# Design review: a nanobody against an Acidithiobacillus DUF302 protein

The target was a DUF302 domain-containing protein from Acidithiobacillus.

Target sequence: MNDKNVRGLQQWVSSIGPDVLVTRMEAQLEKSRFTLFGRIDHAHAARSAGLFLPFCTVLIFGRPSGGTELMRVFPTLAIDLPSKILVYQREADVSVVAFTDLSYTVERHGLQGDRLLAQVDAFDREVHTIISTVLTDSG

Starting nanobody, numbered sequentially: QVQLQESGGGLVQPGGSLRLSCAASGSISSIRMMGWYRQPPGKQREWVATILSFGKINYADSVKGRFAISRDNAKNTVYLQMNDLKPEDTAVYYCNANTNLDLSWGQGTQVTVSS

In silico complex, binder last:
């Protein structure tokens, strides 16, 4: 149960079921022309090891063109890309959507330059908008 | 924690206008998204409008062009300007705020559109 701030991690609380949030998130990412590279179902992995973890799924996504541009300048970013969205169940009827801002990630690797920072900020705002749409979608 | 207080509801004739206010207090710097929802009589609560901290705005199709959400950062207040009101807009209107770790709701304000 993590109900504390995590550096660089943005978290949104919702009463919508986490499976519904994942389905909506995948649809919204595709609509926004992101590539979905995959997902990691940590709860399933735990069950396969004979353990229990509440719903906990990571969506791995991005646009290769944007990622390639950044990695050309900062090859070390490849260890932290593509971007990821986490959906997990914190409590019954309480779901959380989490996203590490790309601005935080690129700062960790020493990114400089107003133009590149503006592009990264625009990407983060796009992801925040997608998340807000998923949280307010009635259907 | 964030506390929310709605105001501005009332009785109005069809075609009329109302402005709702949602004043936020407490840990307001953590608010990343605020929204308006409404619960019509006998129905489930439905989304109306959202404003993100960097200014992005979205509306439900049913209110687009008639309602406008805005924010006054100096007063920590979000507004919902409701124009061309129709009987189907009759509802209790709720404000909410999503912070990094919490989802807060106001207690609601009644809007009744009736001749």
């Amino acid at each position: 149960m993590n109900d504390k701030n995590v550096r660089g991690l943005q978290q949104w609380v919702s009463s919508i079921g986490p499976d519904v949030l994942v389905t909506r998130m995948e649809a919204q990412l595709e609509k926004s022309r992101f590539t979905l590279f995959g997902r990691i179902d940590h709860a399933h992995a735990a069950r396969s090891a004979g353990l229990f973890l509440p719903f906990c799924t990571v969506l791995i996504f991005g646009r290769p063109s944007g990622g390639t541009e950044l990695m050309r300048v900062f090859p070390t970013l490849a260890i932290d890309l593509p971007s990821k969205i986490l959906v997990y169940q914190r409590e019954a009827d309480v779901s959380v959507v989490a996203f590490t801002d790309l601005s935080y990630t690129v700062e960790r690797h020493g990114l400089q330059g107003d133009r590149l920072l503006a592009q990264v900020d625009a990407f983060d705002r796009e992801v925040h908008t997608i998340i807000s749409t998923v949280l307010t979608d009635s259907g | 924690q964030v506390q929310l207080q709605e105001s501005g509801g009332g009785l109005v004739q069809p075609g009329g206008s109302l402005r709702l206010s949602c004043a936020a207090s407490g840990s307001i710097s953590s608010i990343r998204m605020m929204g308006w929802y409404r619960q019509p009589p006998g129905k489930q609560r439905e989304w109306v409008a959202t404003i993100l901290s960097f200014g992005k705005i979205n509306y439900a199709d049913s209110v687009k062009g008639r309602f406008a959400i805005s924010r006054d950062n100096a007063k920590n207040t979000v507004y919902l300007q409701m124009n061309d009101l129709k009987p189907e807009d009759t509802a209790v209107y709720y404000c909410n705020a999503n912070t990094n770790l919490d989802l807060s709701w106001g207690q609601g304000t009644q809007v009744t559109v009736s001749s």

Every structure and binding outcome described here was computed rather than measured.

## Step 1: N100H

N100, in the binder's CDR3, hydrogen-bonded to target N5 and the backbone of target Q11. Histidine here gave a poorer predicted binder than the starting design. The variant could not be placed reliably, perhaps because the ring could not reproduce the amide's hydrogen bonds.

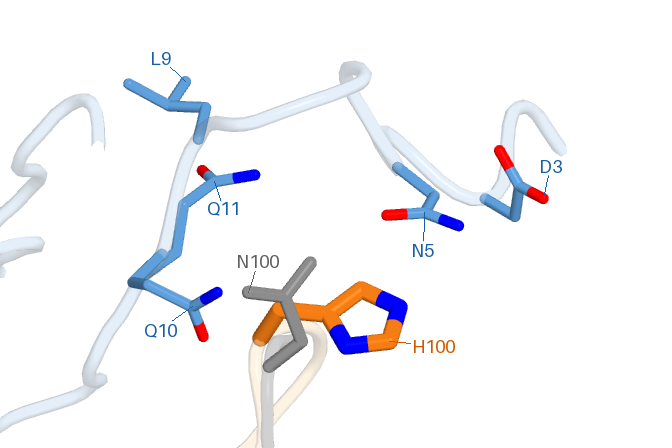
N100H near target N5, Q10 and Q11, with the old side chain gray, the new one orange and target residues blue. These views use one predicted model apiece and draw its polar contacts as dashes; the description keeps to bonds found in a majority of the models.

## Step 2: F54G

F54 in CDR2 lay against the target's helical residues R125 and H128. Reducing it to glycine was expected to hurt greatly. No dependable binding mode emerged, suggesting that the ring's packing against arginine and histidine helped anchor the loop.

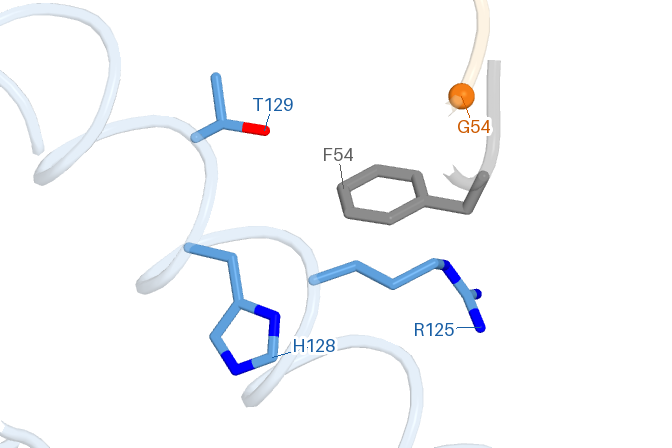
F54G beside target R125, H128 and T129.

## Step 3: T50W

T50 in CDR2 only grazed target T136. With tryptophan, the design was about level by the score, and the mutation was not kept. W50 packed against target S132 and T136 and hydrogen-bonded to T136. There appeared to be room for a large ring, but its added contacts brought no clear benefit.

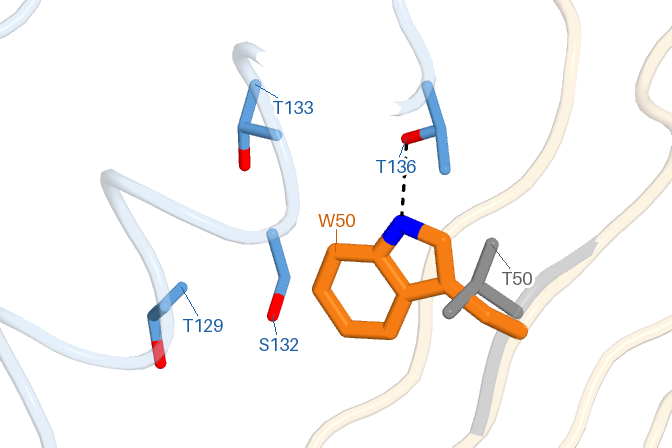
T50W near target T129, S132, T133 and T136.

## Step 4: F54W/L103G

This pair enlarged CDR2's F54, which rested on target R125 and H128, and removed the side chain of CDR3's L103, which met target V13. The result was a far poorer predicted binder. Its placement was uncertain, and either crowding at the helix or lost packing on V13 could have been responsible.

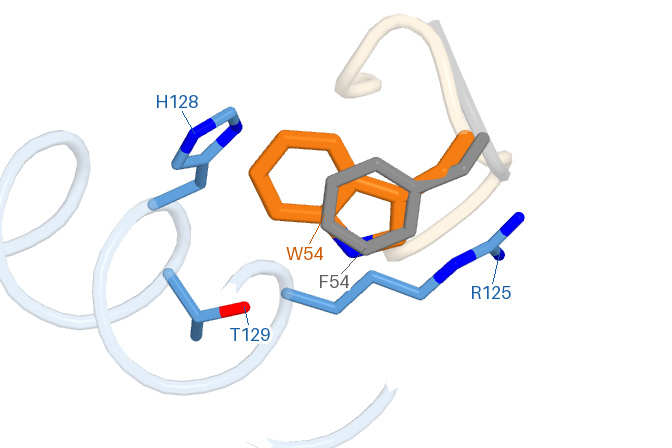
F54W, overlaid on the earlier design's pose, with target R125, H128 and T129.

## Step 5: R32Y/L101Y

Tyrosines replaced R32 in CDR1 and L101 in CDR3. R32 had contacted target Q10 and W12, hydrogen-bonding to Q10, while L101 had touched target D3 and K4 and made a backbone hydrogen bond to R90. By the score, the variant was far inferior to the starting design. It yielded no trustworthy complex; either ring may have fitted badly, but neither was tested alone.

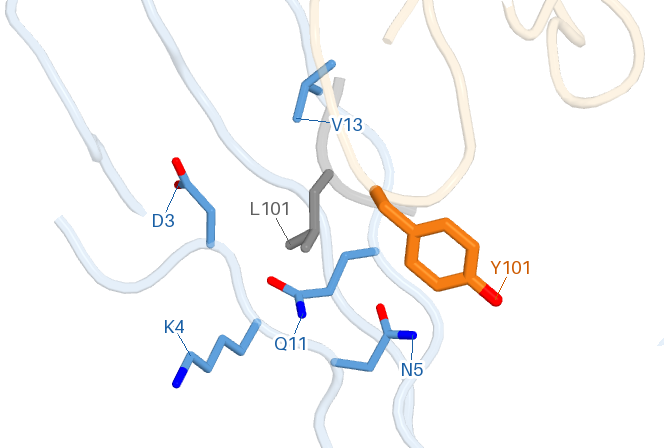
L101Y among target D3, K4, N5, Q11 and V13.

## Step 6: R32F

Phenylalanine replaced binder R32, which had hydrogen-bonded to Q10 and leaned on Q10 and W12 in a target strand. The mutation was expected to help, and this design became the running best.

F32 kept both packing partners without the hydrogen bond. Elsewhere, framework W47 reached target S138, and binder L101 gained a backbone-to-backbone hydrogen bond with target Q11. A rigid, nonpolar ring probably suited the surface of W12 better than a flexible, charged arginine. The loss in step 5 might therefore have come from L101Y or from the hydroxyl of Y32.

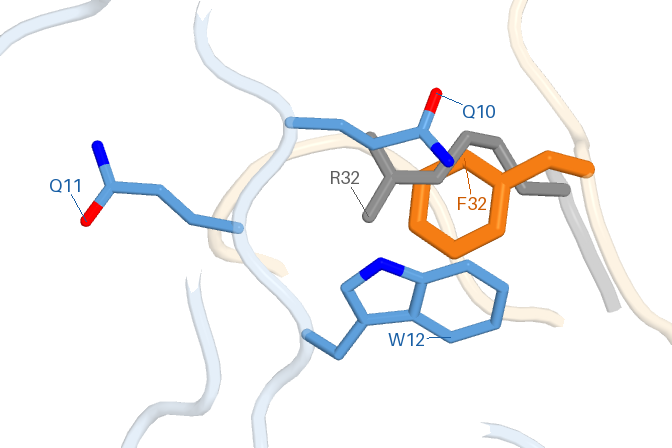
R32F against target Q10, Q11 and W12.

## Step 7: N100V

With F32 in place, valine replaced binder N100, the hydrogen-bond partner of target N5 and the Q11 backbone. Predicted binding was much poorer, and the complex could not be modelled with confidence. Valine's branched side chain cannot form hydrogen bonds, which, together with step 1, pointed to a need for the amide.

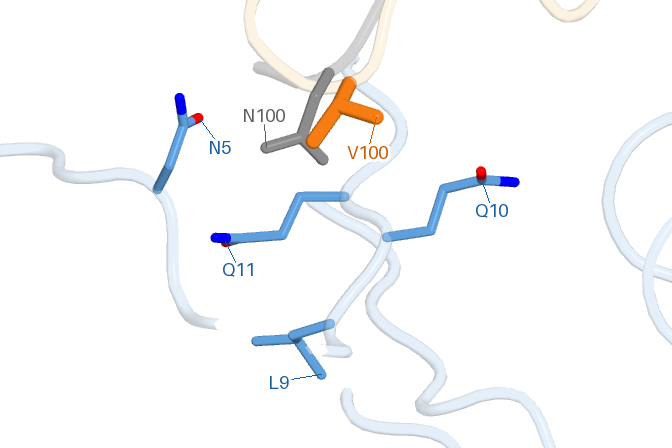
N100V, overlaid on the earlier design's pose, with target N5, L9, Q10 and Q11.

## Step 8: M33F

In the running best, CDR1's M33 touched target W12 and S132. Phenylalanine made a better predicted binder and was carried forward alongside F32.

F33 retained those contacts and added target L135 and T136, while binder L101 picked up target N5. The broader hydrophobic side chain likely filled the space between the target's strand and helix more completely than methionine had.

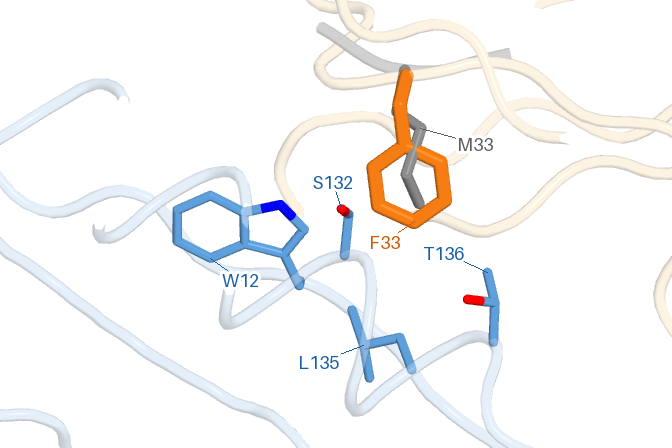
M33F with target W12, S132, L135 and T136.

## Step 9: F54D/L101N

Two hydrophobic binder residues became polar. F54 had covered target R125 and H128, and L101 had lain against target K4, N5 and Q11, pairing backbones with Q11. Together the mutations were expected to hurt severely. No reliable arrangement was found. Any attraction between aspartate and R125 apparently could not offset the lost packing, although the two mutations' effects could not be separated.

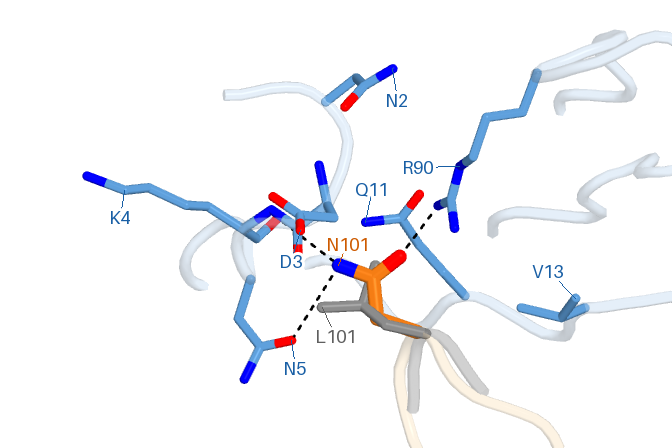
L101N near target D3, K4, N5, Q11 and R90.

## Step 10: D102E

D102 in CDR3, in marginal contact with target V13, was lengthened to glutamate. This variant was far inferior by the score and was dropped. E102 kept the same charge and the same faint contact, so the contacts did not explain the loss.

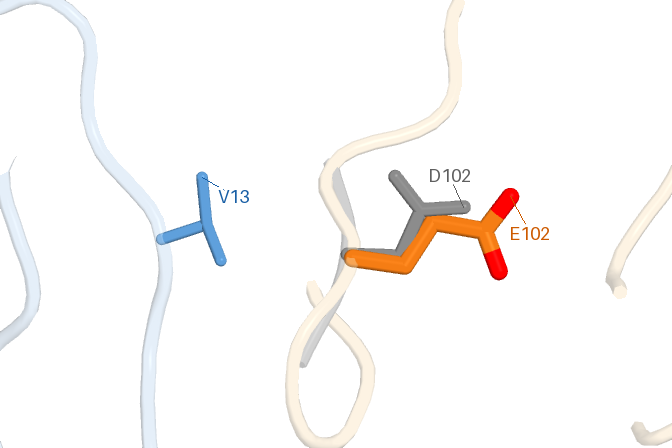
D102E beside target V13.

## Step 11: I57K/D102H

Lysine replaced CDR2's I57, which had no consistent target partner, and histidine replaced CDR3's D102, which brushed target V13. Predicted binding was essentially unchanged, so the running best stood. K57 made no lasting contact either, and H102 only skimmed target D3 and V13, consistent with both lying outside the core of the interface.

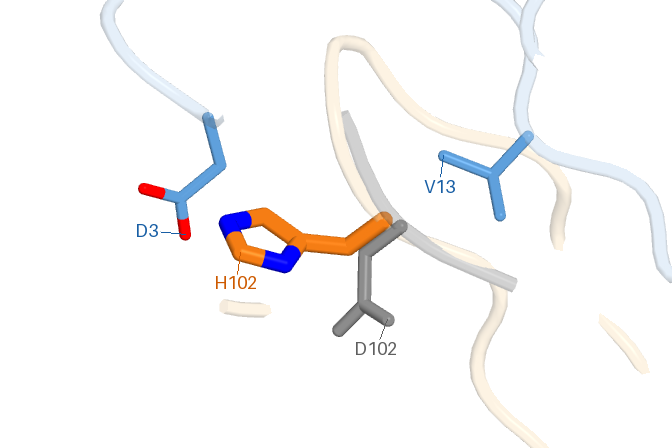
D102H near target D3 and V13.

## Step 12: D102H/L103E

These neighbouring CDR3 mutations replaced D102, which lightly touched target V13, and L103, which packed against it. The pair was superior by the score and joined F32 and F33 in the running best.

E103 still rested on V13, presumably through its methylene groups, and H102 grazed target D3 and V13. Binder F32 also gained contact with target Q11, and binder L101 with target D3. Moving the negative charge along the loop may have seated it better. Step 11 hinted that D102H was not sufficient, but neither mutation was tested alone, so the credit belonged to the pair.

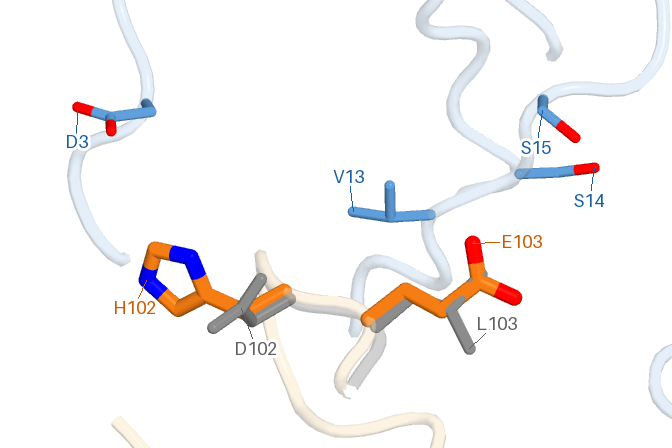
D102H/L103E with target D3, V13, S14 and S15.

## Step 13: F54I/L101N

Isoleucine replaced binder F54, the partner of target R125 and H128, and asparagine replaced binder L101. The leucine had touched target D3, K4, N5 and Q11, with backbone hydrogen bonds to Q11 and R90. A much poorer predicted binder resulted.

I54 met target T129 instead of R125 and H128. N101 kept its packing and backbone pairing with Q11 and hydrogen-bonded to target N5, R90 and the K4 backbone. Binder T50 gained packing on target T136, but F32 lost target Q10 and Q11, and F33 lost target W12. The new polar contacts seemingly did not repay the loss of aromatic packing, though neither mutation could be blamed individually.

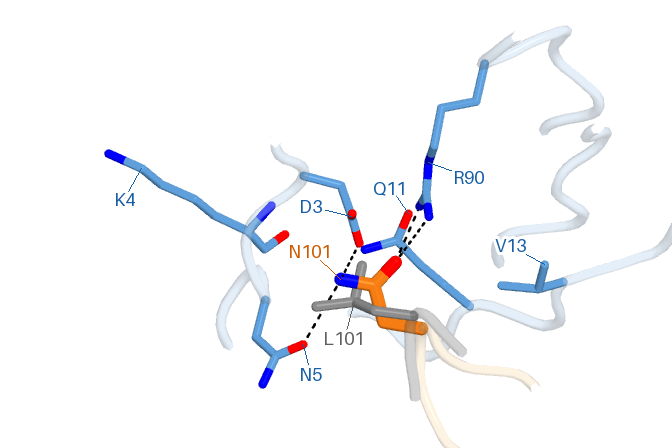
L101N among target D3, K4, N5, Q11, V13 and R90.

## Step 14: N98W/H102M

In CDR3, tryptophan replaced N98, which lay on target W12 and hydrogen-bonded to the V13 backbone, while methionine replaced H102 at the fringe of target D3 and V13. The combination was expected to hurt badly. It left no credible binding geometry. A bulky ring displacing a short backbone-binding amide was a plausible cause, but H102M may have contributed.

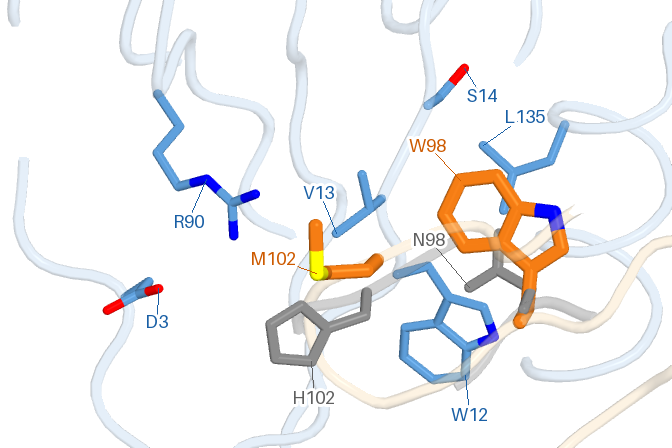
N98W/H102M, overlaid on the earlier design's pose, near target D3, W12, V13 and L135.

## Step 15: N100Q

Binder N100, still hydrogen-bonded to target N5 and the Q11 backbone, was extended to glutamine. The score put it roughly even with the running best, which was retained. Q100 hydrogen-bonded to the backbones of target L9 and Q11 and packed against Q10 and Q11, while binder E103 lost target V13. Unlike histidine and valine, glutamine preserved the amide, which probably explained why it was tolerated.

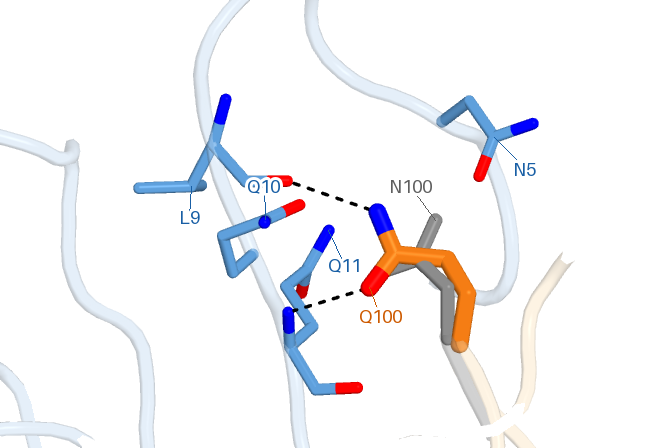
N100Q with target N5, L9, Q10 and Q11.

## R32F/M33F/D102H/L103E and what the target favors

The best design came from step 12. It was a far better predicted binder than the starting nanobody, with a confidently modelled interface.

Final sequence: QVQLQESGGGLVQPGGSLRLSCAASGSISSIFFMGWYRQPPGKQREWVATILSFGKINYADSVKGRFAISRDNAKNTVYLQMNDLKPEDTAVYYCNANTNLHESWGQGTQVTVSS

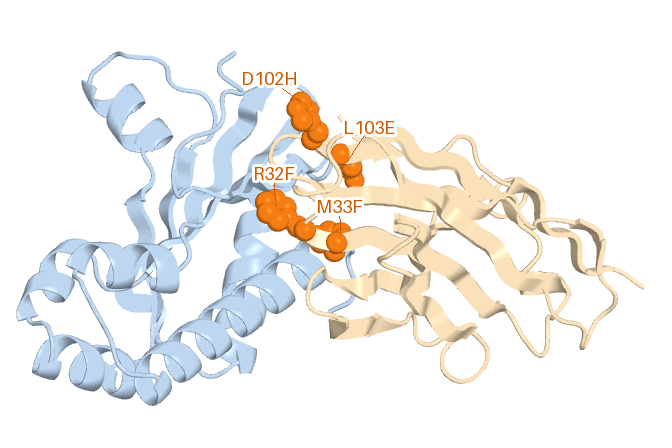
The final complex, with the target pale blue, the binder pale orange and the side chains of R32F/M33F/D102H/L103E as orange spheres.

The predictions favored aromatic packing across the target's strand and helix: binder F32 on target Q10 to W12, F33 bridging W12 and the helix, and F54 on R125 and H128. Binder W47, L52 and K56 added contacts along the helix but were never varied.

In CDR3, they favored hydrogen bonds to the strand's backbone, from N98, from an amide side chain at 100 and from the main chain of L101, whose side chain covered target D3 to N5. H102 and E103 were favored as a pair near target V13.

The predictions argued against glycine at binder position 54, histidine or valine at 100, and glutamate at 102. Every double mutation that replaced F54, N98 or L101 also fared much worse, although individual blame remained uncertain. Extra hydrogen bonds were no guarantee of better predicted binding, least of all when aromatic packing was lost.